# Tuning an antibody Fv against an MqsR family toxin

The starting design is an antibody Fv whose heavy and light chains sit across loops, helices and strands of a type II toxin-antitoxin system MqsR family toxin from Collinsella.

Target sequence: MNRTKLRPTYSLDEAKSLACSGKMIVNGRVRRHLMNQFGYLDIDHFLADLFDYLKPDDFRKSIALDMDGPLHDVYADVYVCRDFECEDWYVKFSIDSEGNAHLNVLSANIDGYIH

Starting design: VH: EVQLQQSGPELVKPGASVKMSCKASGYTFTRYGMHWVKQKPGQGLEWIGYINPSNGETKYNEKFKGKATLTSDKSSSTAYMELSSLTSEDSAVYYCARLGPVSYWGQGTLVTVSA VL: DIVMTQSPATLSVTPGDRVSLSCRASQSVDSNVHWYRQKSHESPRLLIKYASRLMSGIPSRFSGSGSGSDFTLSINSVEPEDVGVYYCQNFNLTSTTFGSGTKLEIK

A model of the two together, with the target as the first chain:
Amino acid sequence: MNRTKLRPTYSLDEAKSLACSGKMIVNGRVRRHLMNQFGYLDIDHFLADLFDYLKPDDFRKSIALDMDGPLHDVYADVYVCRDFECEDWYVKFSIDSEGNAHLNVLSANIDGYIH
Amino acid sequence: EVQLQQSGPELVKPGASVKMSCKASGYTFTRYGMHWVKQKPGQGLEWIGYINPSNGETKYNEKFKGKATLTSDKSSSTAYMELSSLTSEDSAVYYCARLGPVSYWGQGTLVTVSA
Amino acid sequence: DIVMTQSPATLSVTPGDRVSLSCRASQSVDSNVHWYRQKSHESPRLLIKYASRLMSGIPSRFSGSGSGSDFTLSINSVEPEDVGVYYCQNFNLTSTTFGSGTKLEIK
Repeated sequence: MNRTKLRPTYSLDEAKSLACSGKMIVNGRVRRHLMNQFGYLDIDHFLADLFDYLKPDDFRKSIALDMDGPLHDVYADVYVCRDFECEDWYVKFSIDSEGNAHLNVLSANIDGYIH
Repeated sequence: EVQLQQSGPELVKPGASVKMSCKASGYTFTRYGMHWVKQKPGQGLEWIGYINPSNGETKYNEKFKGKATLTSDKSSSTAYMELSSLTSEDSAVYYCARLGPVSYWGQGTLVTVSA
Repeated sequence: DIVMTQSPATLSVTPGDRVSLSCRASQSVDSNVHWYRQKSHESPRLLIKYASRLMSGIPSRFSGSGSGSDFTLSINSVEPEDVGVYYCQNFNLTSTTFGSGTKLEIK
């Protein structure tokens, strides 16, 4: 398994700011899943609301994205929040601060759904 | 509070067309798809199709292509369905519904096709 | 297209009975199955989402289970108010399928 830290790699406040200002890059698989399986049409708005809902205590772990090549020391932060839109949500993201900063949304799903 | 208010019952002759409406309130109309469902008396639910109110894109159950036409009007938060070339097989209750992690249904529009 | 097959078509029971309603998908749909009850002259009501997640306000005697292709709605002790037609649904934004329904009635 990839290296894991029990402290956030990224500022949650920065993640919230990037999400609400339209500076998200959403993994295509995540976007299709939220649209097709949950019926959300405005994924950017939905995710902005989800990030606004996250609290520091929702943090679970930071995990390295080191599967060969240029991402070997890049980490993603994992949060699990309770009771958002009547479900518990698992969220995984990274922040790329090179050039124009942006939030990479790597996972978003209800917690406990097909793991 | 989310509400879907459908237009009143229709009594129509074979070969005619009918257009019914579904006015949405209590949520942002363009963020969720609007689905239409047919139910013949004493029978099950049959999905007709959906419309994306933000851009007008539609998807239809193959059985209803050429029979049903879905449109919407963002300014009035209203979805429409038109049924063409009516026959007795089209006599049913037609529901509009917002489907997803929470679902909301209109009260249904009864269409009776009678010579 | 995905076909949702429900059985039995009709289930006649006595109050207090434990019942199970079956829904089978023609291919795997993970946990994307939802259960509705429709009472006479009413719109369908969502009871269970994503196979097992009970909607707020639904009595705890209702439960759902299954994943992949086989799904079950259970009522631990049927009450007279549970009469109606139960539909399973596979939801996809661009393609949605309902089962044929199971009618639950009191003897």

Every structure here, and every gain or loss in binding, is a computed estimate rather than a measurement. Numbering is sequential along each chain. Binder residues are marked heavy or light, and unmarked residues belong to the target.

Heavy R31, heavy Y32, heavy N52 and heavy P101 cover the target's F38, Y40, L41 and H45. Light CDR-L3 lies against M35, N36 and their neighbours, while light K49 and light R53 form salt bridges with E87. Each mutant is built on and compared with the current lead, the best design so far.

## Heavy Y32V and heavy P53G

For binding to the target, is the mutant with heavy Y32V and heavy P53G an upgrade or a downgrade?

Prediction: A downgrade.

In CDR-H1, valine still meets Y40, though it offers less surface than tyrosine. In CDR-H2, glycine gives up proline's rigidity and its faint touch on L41. Heavy R31 also shifts from H45 toward D49. Either edit could be responsible, and neither is kept.

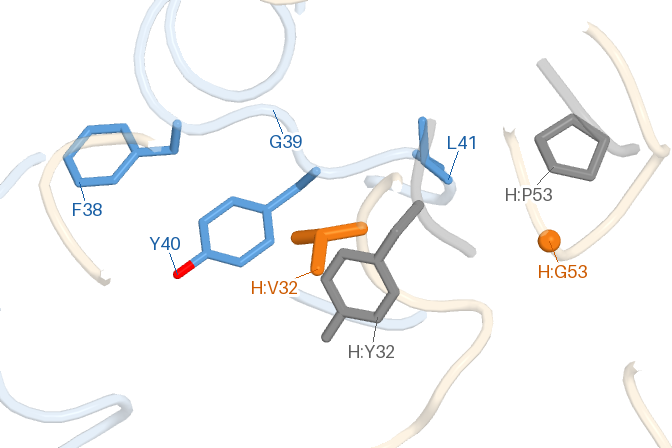
Heavy Y32V and heavy P53G, with old side chains gray, new ones orange, and target F38, G39, Y40 and L41 blue. Dashes in these pictures mark polar contacts in a single prediction; some don't hold up in repeat predictions, and the text doesn't count them.

## Heavy R31H

Does heavy R31H make this Fv a better binder?

Prediction: No, a far worse one.

This CDR-H1 arginine rests against H45 and hydrogen-bonds to it. Histidine keeps the backbone bond to L41 and touches D42 and H45, but loses the H45 hydrogen bond, while light R53 slips off I110. Those losses may explain the drop, and arginine stays.

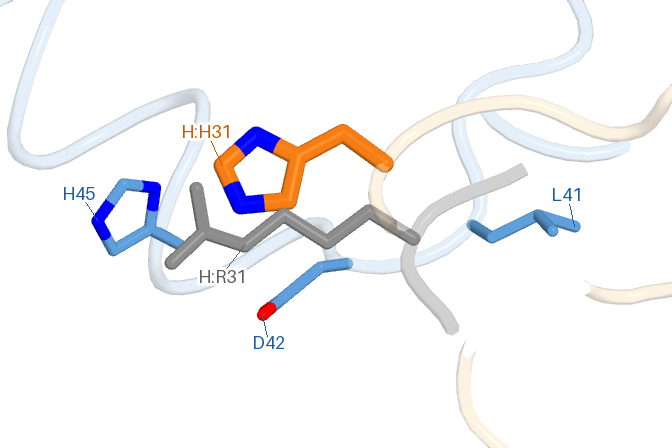
Heavy R31H beside target L41, D42 and H45.

## Heavy R31I

Would you estimate that heavy R31I improves, impairs or maintains binding?

Prediction: It likely impairs binding.

Isoleucine retains the L41 backbone bond and lies against H45 and F46, but its side chain cannot hydrogen-bond. Light R53 again leaves I110. New polar links from heavy Y32 and heavy R98 to E85 apparently fail to compensate, so the starting design remains the current lead.

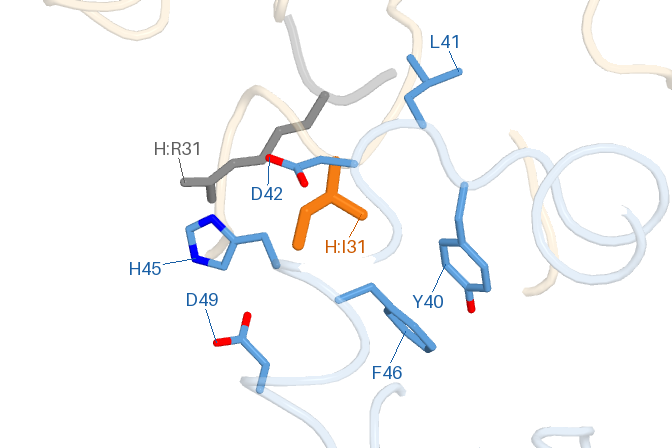
Heavy R31I among target residues including L41, H45 and F46.

## Heavy V102R

Suppose you introduce heavy V102R. What happens to binding?

Prediction: Binding increases.

Valine at this CDR-H3 position has no lasting contact with the target, whereas the longer arginine reaches C86. No salt bridge appears, so reach may matter more than charge. Heavy P101 leaves Y40, but the light chain gains contacts with Y113 and I114, including a backbone hydrogen bond from light S31. This mutant becomes the current lead.

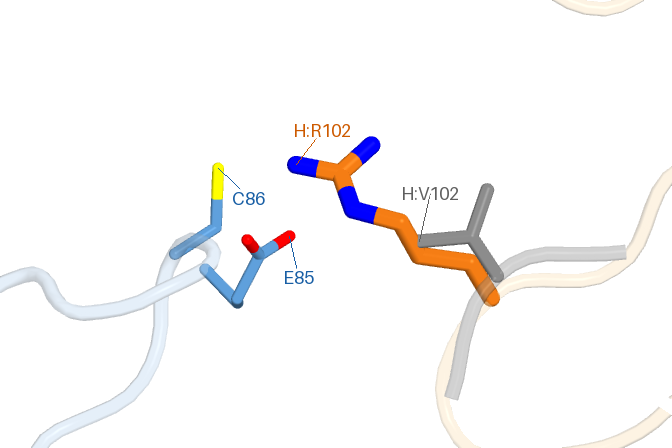
Heavy V102R near target E85 and C86.

## Heavy R31H and light S31T

Is pairing heavy R31H with light S31T an upgrade or a downgrade for binding?

Prediction: A large downgrade.

In the current lead, the arginine hydrogen-bonds to H45 and the CDR-L1 serine to the backbone of I114. Threonine keeps a hydroxyl but adds a methyl branch. The mutant cannot be placed reliably on the target, so its contacts offer no explanation, and it is dropped.

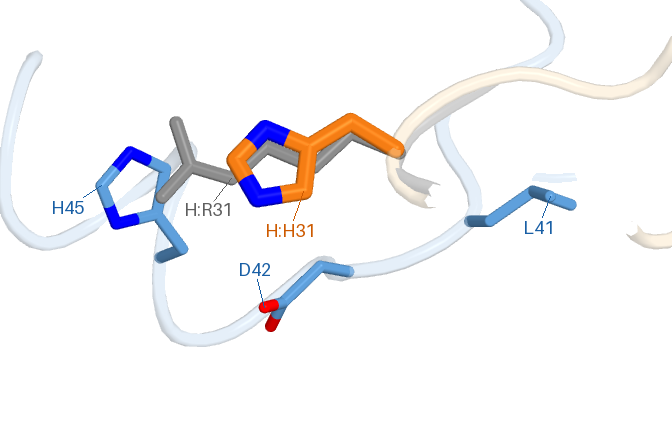
Heavy R31H by target L41, D42 and H45, with the mutant overlaid on the earlier design's pose.

## Heavy N52S and light L93H

Do heavy N52S and light L93H make a better binder?

Prediction: No, a much worse one.

Heavy N52 in CDR-H2 touches L41. Light L93 nestles against M35, N36 and L41, and bonds backbone to backbone with N36. A shorter serine and a polar histidine might both loosen the packing around L41, but the mutant's binding position is too uncertain to tell. Neither edit carries forward.

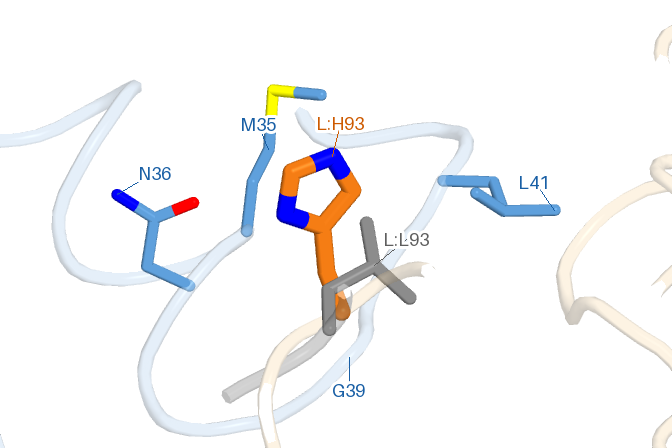
Light L93H with target M35, N36, G39 and L41.

## Heavy R31H in the presence of heavy R102

With heavy R102 in place, is heavy R31H alone likely to improve, impair or maintain binding?

Prediction: It likely impairs binding severely.

Histidine again preserves the L41 backbone bond and lies against H45 without hydrogen-bonding to it. No other contacts change, which points to the missing bond as one cost. The current lead stands.

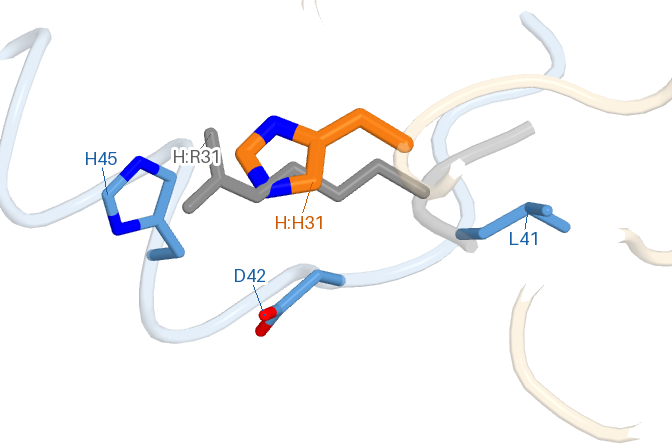
Heavy R31H next to target L41, D42 and H45.

## Heavy L99Y and light S31M

What happens to binding if you introduce heavy L99Y and light S31M?

Prediction: Binding decreases sharply.

Tyrosine in CDR-H3 only grazes F38, as leucine does. Methionine loses the serine's contact with Y113 and its hydrogen bonds to I114, while heavy R31 trades H45 for salt bridges with D49 and E85. The lost CDR-L1 grip is a plausible cause, though the edits are not separated. Both are discarded.

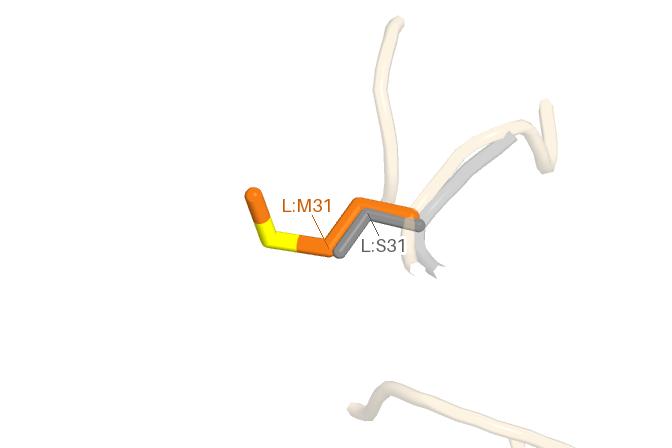
Light S31M, with the old binder overlaid on the new pose and no target residue near enough to draw.

## Heavy R31H and heavy P101L

For target binding, is heavy R31H with heavy P101L an upgrade or a downgrade?

Prediction: An upgrade.

Proline in CDR-H3 touches only F38. Leucine reaches F38, E87, W89 and I110, a largely hydrophobic patch, and forms a backbone hydrogen bond with F38, perhaps using the amide hydrogen that proline lacks. Histidine keeps the L41 bond and touches D42 and H45, while some contacts with C86 and Y113 lapse elsewhere.

Because heavy R31H alone does much worse on this same lead, the gain can be traced to leucine. Both edits enter the current lead.

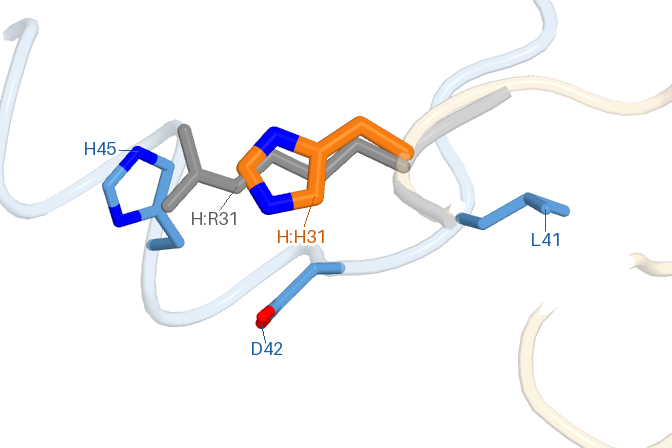
Heavy R31H alongside target L41, D42 and H45.

## Heavy G33D

Does heavy G33D make the current lead a better binder?

Prediction: No, a far worse one.

This CDR-H1 glycine just brushes G39 and L41. Aspartate may force bulk and charge against the hydrophobic L41, although no dependable bound structure emerges to confirm that. Glycine stays.

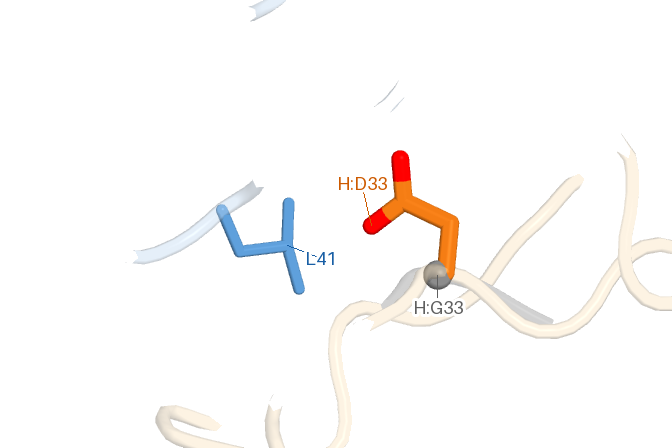
Heavy G33D near target L41, with the mutant superposed on the earlier design's pose.

## Light K49G

Do you expect light K49G to improve, impair or maintain binding?

Prediction: It likely impairs binding greatly.

Although it belongs to the framework, this lysine forms a salt bridge with E87. Glycine removes the charge and may loosen the support for CDR-L2. The mutant's placement is uncertain, so both ideas remain inferences, and lysine is retained.

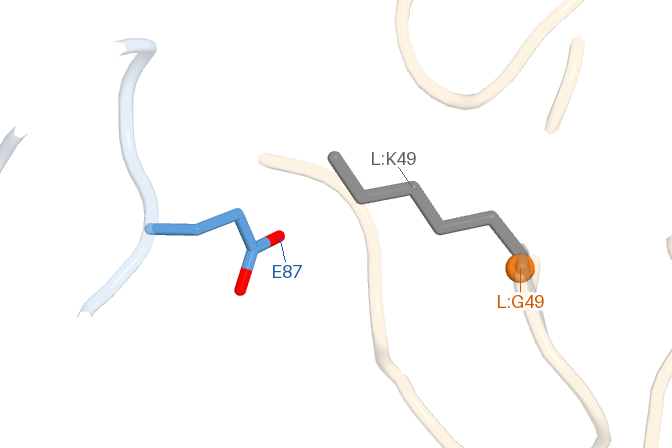
Light K49G and target E87, with the mutant set onto the earlier design's pose.

## Light D30E and light N32M

Say you introduce light D30E and light N32M. How does binding respond?

Prediction: Binding falls steeply.

Both edits lie in CDR-L1. Glutamate loses the aspartate's contact with H115, and methionine touches Q37 without the asparagine's hydrogen bond. Between them, light S31 loses part of its hold on I114. This loop seems to suit short polar side chains, though neither edit can be blamed individually. Neither is kept.

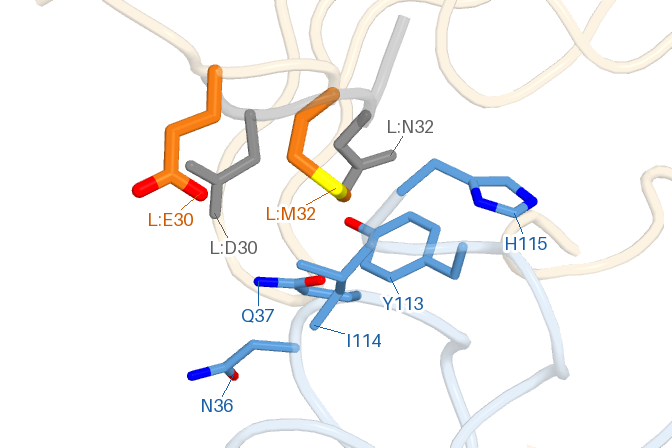
Light N32M and light D30E with target N36, Q37, Y113, I114 and H115.

## Light Y50V and light N92F

Is the mutant with light Y50V and light N92F a binding upgrade or a downgrade?

Prediction: An upgrade.

In CDR-L2, valine keeps tyrosine's contacts with I110 and Y113 but gives up F38 and a hydrogen bond to the Q37 backbone. In CDR-L3, phenylalanine settles against N36, which asparagine only skims. Heavy L101 also leaves E87. The new ring's broad surface may outweigh the losses, but the contacts do not show which edit helps. Both join the current lead.

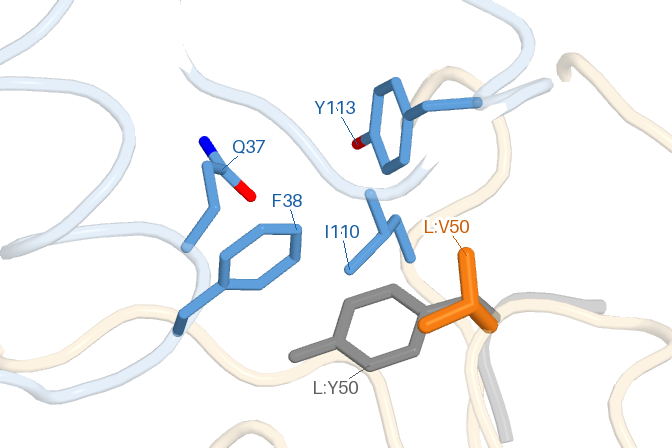
Light Y50V among target Q37, F38, I110 and Y113.

## Heavy G100S

Does heavy G100S give a better binder?

Prediction: No, a much worse one.

This CDR-H3 glycine lightly touches F38 and G39. Serine adds a hydrogen bond to the Y40 backbone, while light N32 loses its packing against Q37. These changes hardly explain so large a drop; perhaps the loop needs glycine's small size or backbone freedom. The edit is dropped.

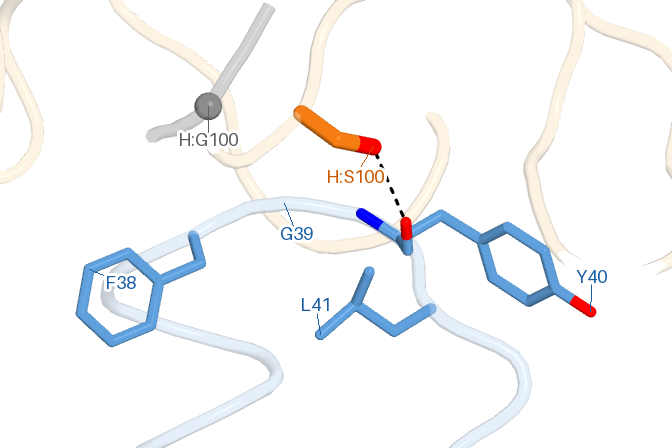
Heavy G100S beside target F38, G39, Y40 and L41.

## Light S31A and light R53T

Would light S31A with light R53T improve, impair or maintain binding?

Prediction: The pair likely impairs binding severely.

The CDR-L1 serine bonds to the I114 backbone. The CDR-L2 arginine pairs with E87, leans on I110 and bonds to the D111 backbone. Alanine lacks the hydroxyl, and threonine lacks the charge and reach. Either loss could matter, but the mutant has no trustworthy bound position to inspect. The current lead is unchanged.

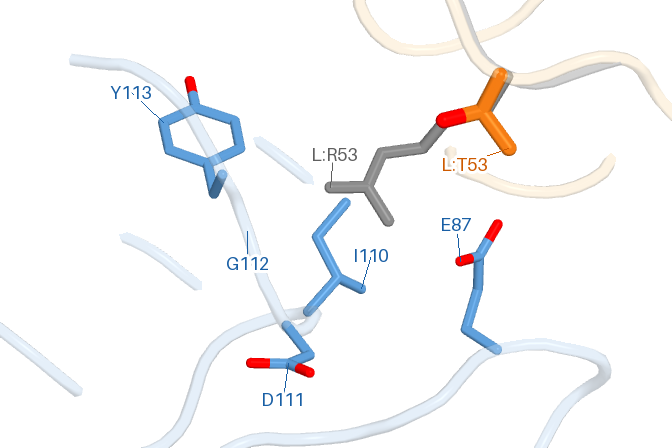
Light R53T near target E87, I110 and D111, with the mutant overlaid on the earlier design's pose.

## What this target wants from a binder

The best design carries heavy R31H, heavy P101L, heavy V102R, light Y50V and light N92F. It is predicted to bind far better than the start, with a confidently modelled interface.

Final design: VH: EVQLQQSGPELVKPGASVKMSCKASGYTFTHYGMHWVKQKPGQGLEWIGYINPSNGETKYNEKFKGKATLTSDKSSSTAYMELSSLTSEDSAVYYCARLGLRSYWGQGTLVTVSA VL: DIVMTQSPATLSVTPGDRVSLSCRASQSVDSNVHWYRQKSHESPRLLIKVASRLMSGIPSRFSGSGSGSDFTLSINSVEPEDVGVYYCQNFFLTSTTFGSGTKLEIK

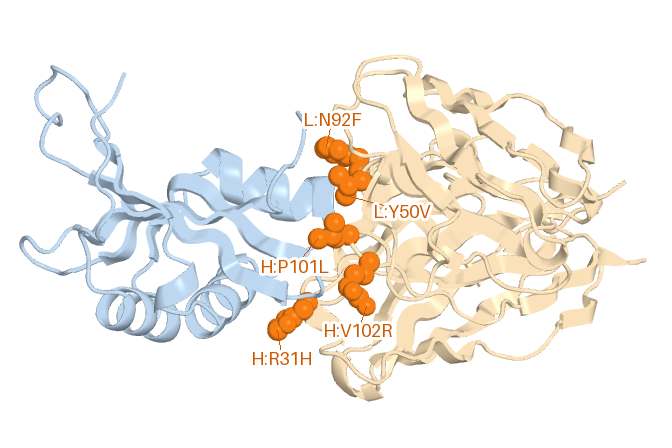
The final complex, with the target pale blue, the binder pale orange and side chains that differ from the start as orange spheres.

On the heavy chain, the predictions favor a hydrophobic leucine at 101 against F38, W89 and I110, and a long arginine at 102 reaching C86. Heavy 31 holds L41 through its backbone. Although the final design has histidine there, arginine wins every single-edit comparison.

On the light chain, they favor positive charges at 49 and 53 facing E87, short polar residues at 30 to 32 for H115, I114 and Q37, and leucine at 93 beside M35, N36 and L41. Light V50 and light F92 are favored as a pair. Apart from light K49, these preferences rest on combined edits.

The predictions argue against replacing the glycines at heavy 33 and heavy 100, lengthening the CDR-L1 side chains, or removing the charges that meet E87.